The target is a cupin type-2 domain-containing protein.

Target sequence: MENELFHFENQNDWEVVGKGVKRQIAVHSPVMMLTKVKFEKGATGELHRHPQTQISYVKSGVFHYVIDDIMHVLHGGDSCIIPSNALHGCECIVAGELIDTFNPVREDFLIK

Starting minibinder sequence: QKLPPGPLSDAERKALLARVKRLLIKEKVVSENNEVDYERAAEFVDANGQYISKKAQRVMGALLMFLILMRPRGGVYI

Predicted structure:
Amino acid sequence: MENELFHFENQNDWEVVGKGVKRQIAVHSPVMMLTKVKFEKGATGELHRHPQTQISYVKSGVFHYVIDDIMHVLHGGDSCIIPSNALHGCECIVAGELIDTFNPVREDFLIK
Amino acid sequence: QKLPPGPLSDAERKALLARVKRLLIKEKVVSENNEVDYERAAEFVDANGQYISKKAQRVMGALLMFLILMRPRGGVYI
Repeated sequence: MENELFHFENQNDWEVVGKGVKRQIAVHSPVMMLTKVKFEKGATGELHRHPQTQISYVKSGVFHYVIDDIMHVLHGGDSCIIPSNALHGCECIVAGELIDTFNPVREDFLIK
Repeated sequence: QKLPPGPLSDAERKALLARVKRLLIKEKVVSENNEVDYERAAEFVDANGQYISKKAQRVMGALLMFLILMRPRGGVYI
């Protein structure tokens, strides 16, 4: 119950979720979710779309991020918003971490 | 088992690749043989790494999509 309101990075394991990519699912409710995603250099966020609106904040590193054919280079401190069902993907240029939020929750991340 | 939300089908990936490649060939960024001309690509960015126009942003976005689509899958659906 208390852990449903708070997330402590050092008390949780990172899950490998792709080649060179690991994640912690942090706090969430039915209407929003925050995840932490670490990328090695060269690792990718595959091109896809989903109904949840997403904010991706660059905690560290350098990412090439494309949303609906529009590309930007994002550095630590930068962010983007991905509208519902927009095609998006990224490539990690300098190893780093994204803080990703979703509205509503990514229920597919919670199926175990 | 974890299932990614809304991945592109193989048909959708092929269609997207064809679309972005067509633009990249027109702009002389990619050849018919899938070779990337990085000197040509660099012309879309100024000395500070910023895109010179909205068109340049779209061309470089197409290049990123091309590079993602051309490599073996192994990333994550975020």

Every structure and binding outcome described here is a computational prediction, and nothing has been measured.

The first design, P5K/R71K, scores level with the starting sequence, which serves as the baseline. In the binder's C-terminal loop, K71 reproduces the arginine's contacts: a salt bridge with target E91, a hydrogen bond to the G42 backbone and packing on T44. In the N-terminal loop, P5 rests on target H50, whereas K5 only grazes R49. The backbone of binder I78 gains a hydrogen bond to target H50. Neither mutation is kept.

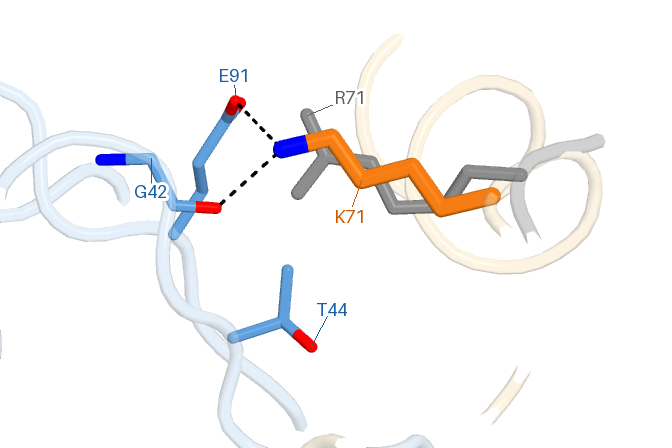
R71K with target G42, T44 and E91, showing the old side chain in gray, the new one in orange and target residues in blue. Throughout, dashed lines are the polar contacts of just the one model drawn; a bond that most other predictions lack is treated as absent in the text.

Q1I/P5H leaves predicted affinity about the same. Binder position 1 has no lasting contact with the target as either glutamine or isoleucine. At position 5, histidine packs against target P51 in place of the proline's contact with H50, an apparently even exchange, and the baseline stands.

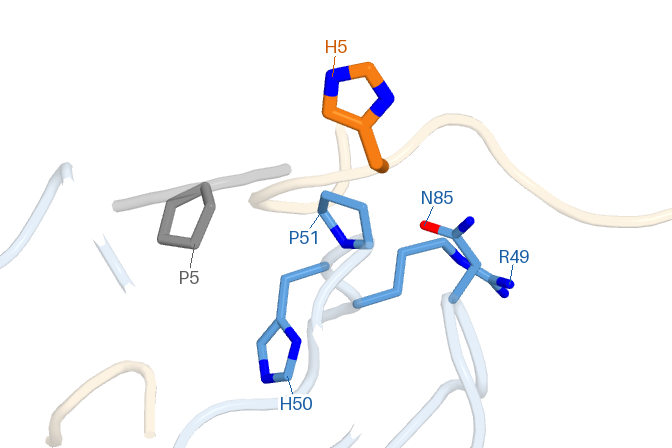
P5H near target R49, H50, P51 and N85, with the old binder superimposed on the new pose.

I68T is predicted to weaken binding and is dropped. In the baseline, I68 extends from the binder's third helix onto target L47, G89 and C90. The mutant cannot be placed reliably on the target, so its contacts are unknown. Threonine is smaller and carries a hydroxyl, which probably suits this largely nonpolar patch poorly.

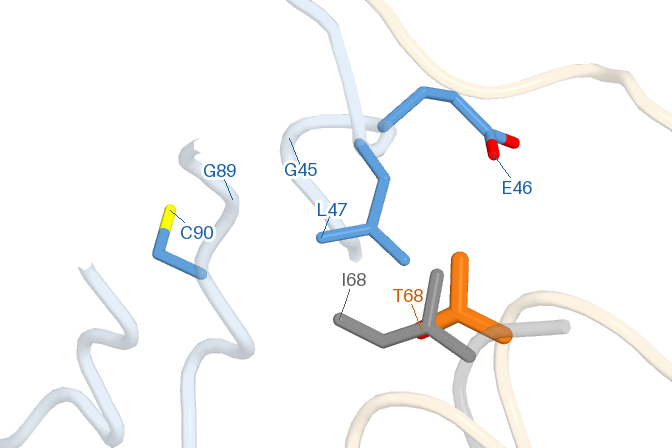
I68T with target G45, E46, L47, G89 and C90.

With A42K/Q57E, the design ranks alongside the baseline and is not carried forward. Position 42, in the binder's second helix, makes no stable target contact before or after. In the third helix, Q57 packs against target I70 and H72 and hydrogen-bonds to H72, while E57 only skims the stretch from D69 to H72. The glutamine's contacts therefore seem dispensable.

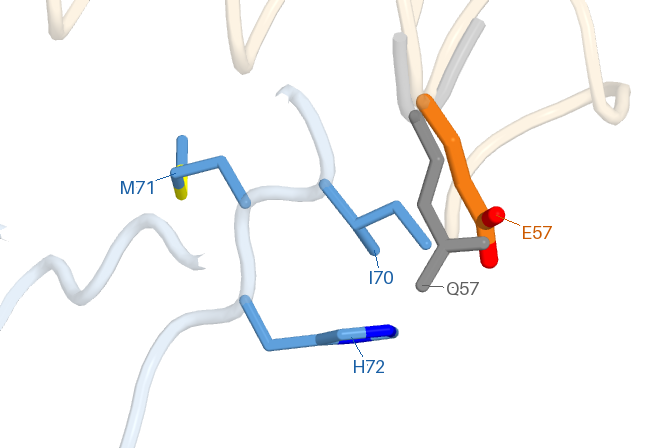
Q57E beside target I70, M71 and H72.

I68V scores below the baseline. As with threonine, the model finds no dependable binding arrangement once the isoleucine against target L47, G89 and C90 is replaced. Valine retains the nonpolar, beta-branched character and is just one carbon smaller, so polarity alone cannot account for both results. The patch appears to need the reach of isoleucine, which stays.

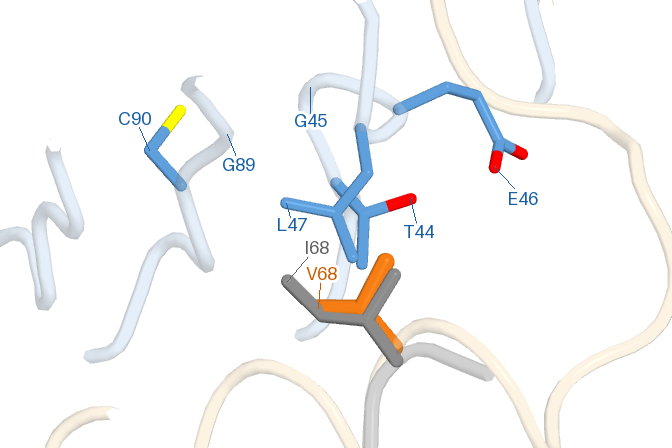
I68V and the surrounding target residues, including L47, G89 and C90.

G6S makes no appreciable difference to predicted binding. G6, in the binder's N-terminal loop, forms a main-chain hydrogen bond with the backbone of target R49, whereas S6 only brushes H48 and R49. Meanwhile, the backbone of binder I78 picks up a hydrogen bond to target H50. The lost bond may be minor or may be offset by the new one. The baseline keeps glycine.

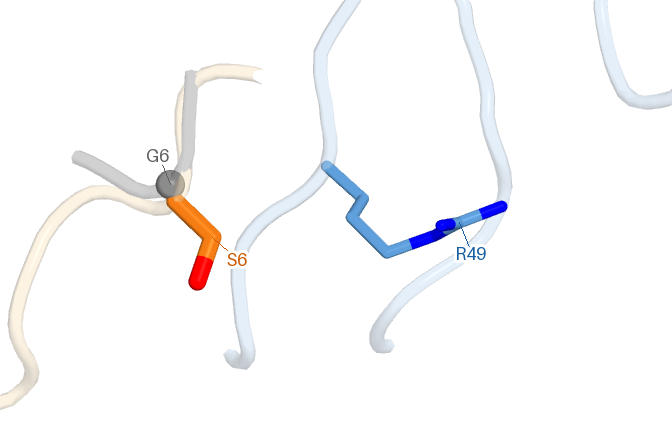
G6S next to target R49.

The M65V design is less likely to bind, by the model, and is set aside. M65, in the binder's third helix, lies against target L47, V66 and D69, but with valine the binder's placement becomes uncertain. A short, branched side chain plausibly cannot span the surface that methionine covers, and valine is also less favorable in a helix.

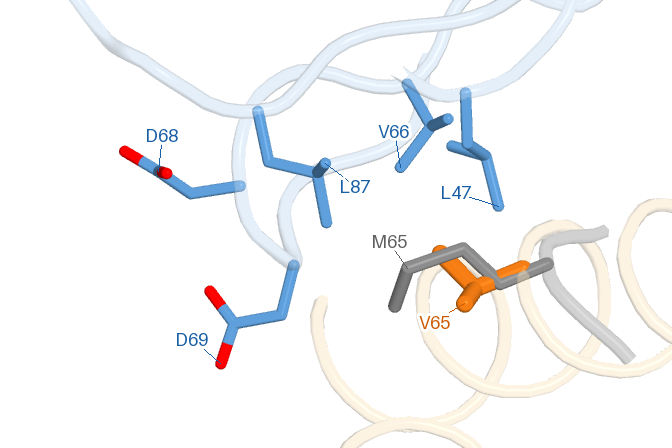
M65V with target L47, V66, D68, D69 and L87.

For P5K/R19N, predicted affinity is essentially unchanged. K5 gives up the proline's packing on target H50, and N19, in the binder's first helix, loses the arginine's salt bridge with target D69. Neither new residue finds a steady partner. Binder R58 now packs against D69, which may compensate in part. The mutations are not retained.

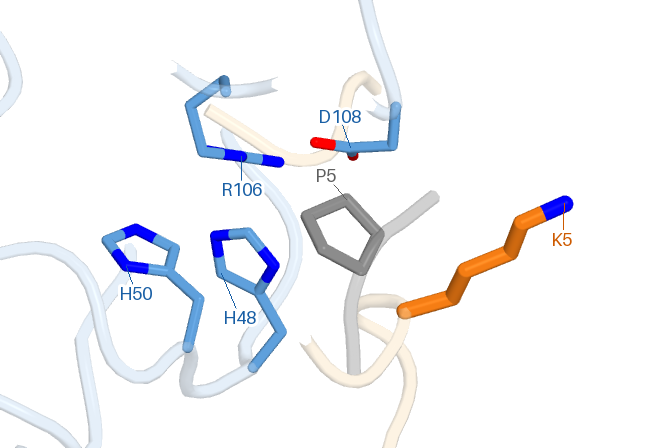
P5K with target H48, H50, R106 and D108.

Q57R/I78L also ranks about even with the baseline. Binder R57 keeps the hydrogen bond and packing with target H72 but loses I70. At the binder's C terminus, L78 still lies on target F39 and adds V37 and G45, while its backbone hydrogen bonds extend from target H48 and H88 to include H50 and R106. These extra contacts bring no net predicted gain for the pair, so the starting sequence remains the baseline.

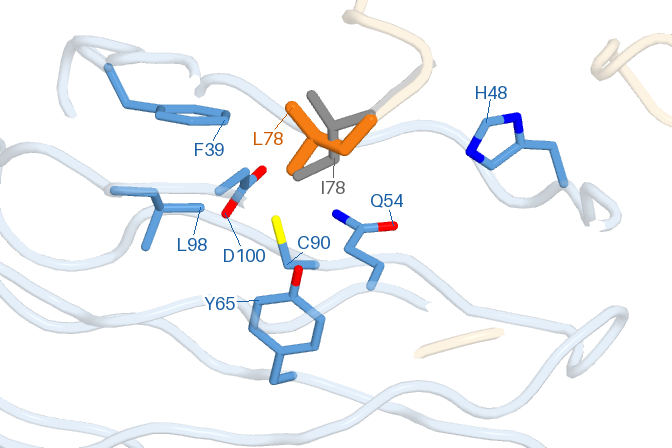
I78L among target residues including F39, H48, Q54 and L98.

P7A/G74S scores far above the baseline and replaces it. Binder position 7 only grazes target H48 as either proline or alanine. In the C-terminal loop, G74 makes backbone hydrogen bonds with target K19 and E46. S74 loses the K19 bond, keeps the one to E46, packs against E46 and uses its hydroxyl to bond with both E46 and the T44 backbone.

Elsewhere, binder R13 gains a salt bridge with target E46, and binder V76 gains packing on target G18 and G45. Binder L16 and R71 lose their packing on target L87 and T44, respectively, and binder G75 loses its backbone bond to E46. The contacts suggest that serine anchors the loop at this polar site, but neither mutation is tested alone, and P7A could contribute by freeing the N-terminal backbone.

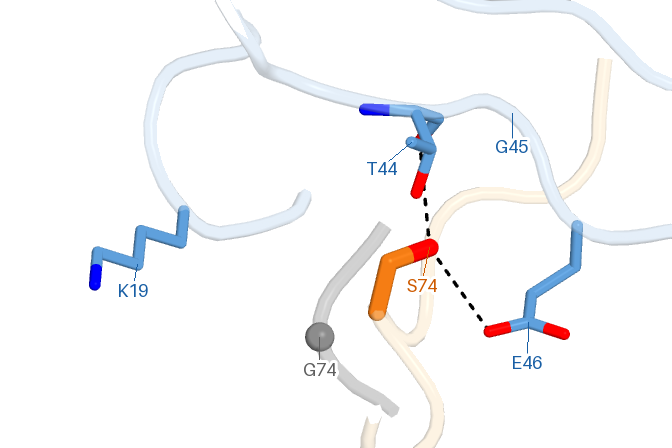
G74S with target K19, T44, G45 and E46.

On the new baseline, L8M decreases predicted affinity and is not kept. In the binder's N-terminal loop, leucine and methionine both pack against target L47 and L87. The mutant also gains a hydrogen bond from binder Y51 to the backbone of target M71, and packing of binder I68 on target G89 and C90. The contacts do not explain the decrease, although the more flexible methionine may fit less snugly.

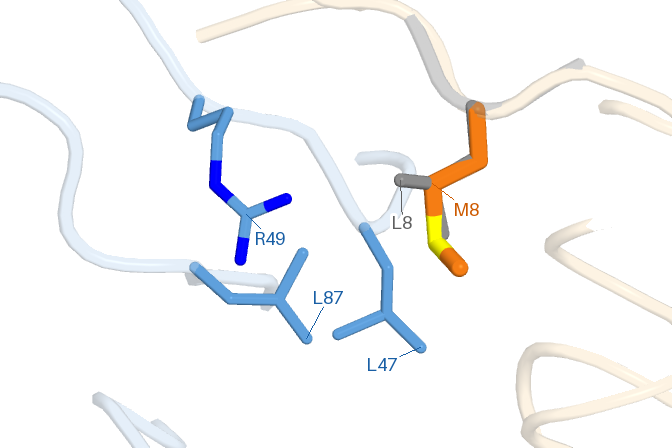
L8M beside target L47, R49 and L87.

Y77L ranks lower than the baseline. Near the binder's C terminus, leucine packs on the same target residues as tyrosine, E46 and H48. The neighboring loop contacts shift: binder R71 returns to target T44, binder R73 forms a salt bridge with target E46, and the backbone of binder G75 bonds to E46 again. These gains do not account for the result. One possibility is that a flat aromatic ring suits H48 better than a branched aliphatic group does. Tyrosine is retained.

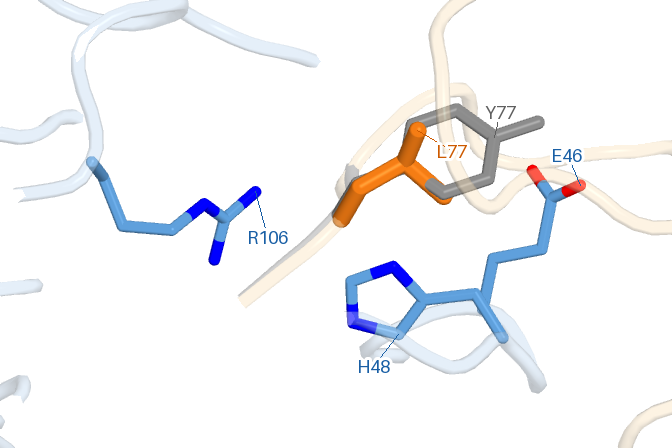
Y77L with target E46, H48 and R106.

L16I is predicted to strengthen binding and joins the baseline. In the binder's first helix, L16 makes only marginal contact with target L47 and L87, whereas I16 packs against L87. One helical turn away, binder E12 gains a salt bridge with target R49. Because leucine and isoleucine are the same size, the benefit probably comes from shape, with the altered branching seating this helix better.

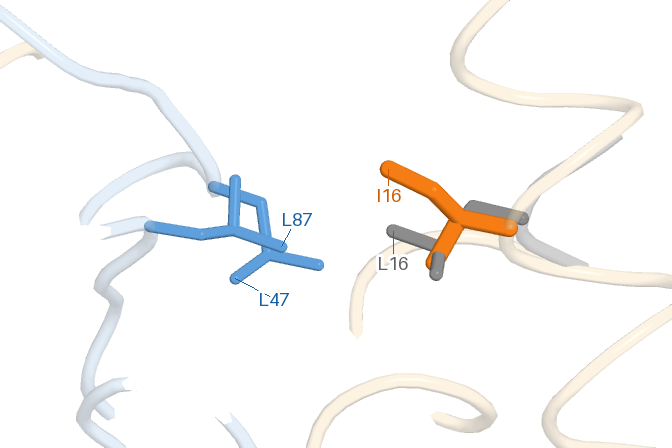
L16I next to target L47 and L87.

R71K/V76A scores about the same as the updated baseline. Binder K71 keeps the salt bridge with target E91 and adds a hydrogen bond to the G42 backbone and packing on T44. In the same loop, A76 loses the valine's packing on target V17, G18 and G45 but retains V21 and the main-chain bond with E46. Binder Y51 and Q57 also rearrange their contacts with target M71 and H72. Gains at position 71 could mask a cost at 76, so the value of valine's bulk is unresolved. Neither mutation is adopted.

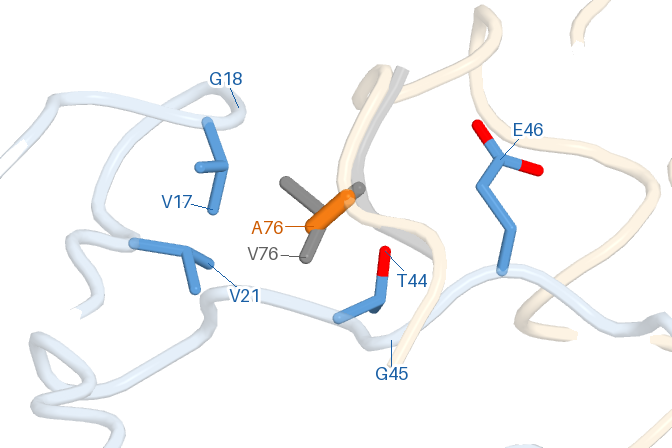
V76A with target residues including V17, G18, V21, G45 and E46.

With Y51P, predicted affinity increases, and the mutation is carried forward. Y51, in a binder loop before the third helix, packs against target M71, H72 and V73, while proline touches only M71. However, adjacent binder Q50 now packs on target V73 and hydrogen-bonds to its backbone. Binder P5 also gains packing on target D108, and binder L64 loses target M71. Proline's restricted backbone may hold the loop in a shape that presents Q50 to the target strand, outweighing the lost aromatic surface.

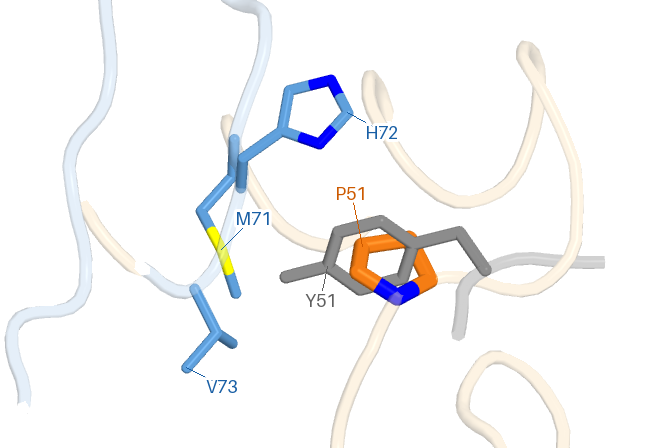
Y51P beside target M71, H72 and V73.

The M65K design is about as likely to bind as the baseline, by the model, and does not replace it. Binder K65 preserves the methionine's packing on target L47 and V66, while its amine forms a salt bridge with D69 and a hydrogen bond to the D68 backbone. Binder L8 loses packing on target H48, as does binder I16 on target L87. Taken with M65V, this suggests that position 65 needs a long, unbranched side chain and can accommodate a positive tip.

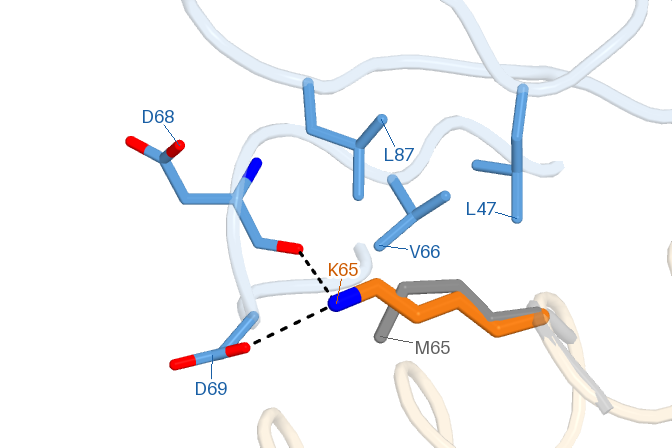
M65K with target L47, V66, D68, D69 and L87.

The best design overall carries P7A/L16I/Y51P/G74S. It ranks far higher than the starting sequence, and its interface is predicted with confidence.

Final minibinder sequence: QKLPPGALSDAERKAILARVKRLLIKEKVVSENNEVDYERAAEFVDANGQPISKKAQRVMGALLMFLILMRPRSGVYI

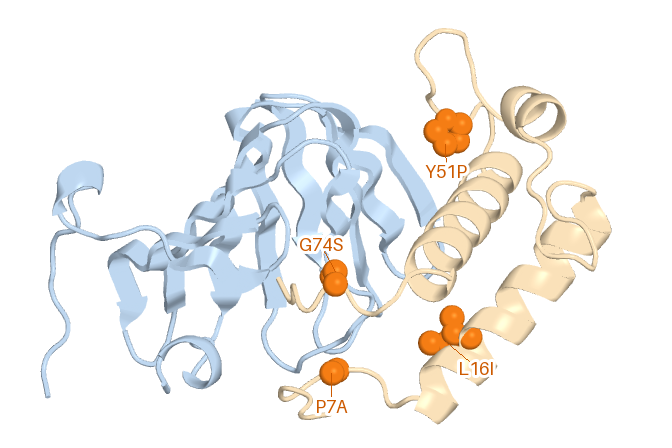
The whole final complex, with the target in pale blue, the binder in pale orange and the side chains that differ from the start as orange spheres.

The predictions favor a binder that covers the nonpolar surface around target L47, V66, L87 and G89 with closely fitting side chains. The binder's third helix supplies L64, M65, I68 and L69, supported by L8 and I16, although L64 and L69 are untested. Size and shape both appear to matter: isoleucine is preferred at 68 and 16, leucine at 8, and a long chain such as methionine or lysine at 65.

They also favor a C-terminal binder loop held along target T44 to H48. In the best design, this involves a small hydrogen-bonding serine at 74 (introduced together with A7), backbone hydrogen bonds from 76 and 78, an aromatic residue at 77, and a positive side chain at 71 facing target E91. Near target M71 to V73, proline is preferred over tyrosine at binder position 51. Binder positions 5, 6, 19 and 57 tolerate the substitutions tried, mostly in pairs. The changes to avoid, by the model, are shortening binder residue 65 or 68, placing methionine at 8 and exchanging the ring at 77 for leucine.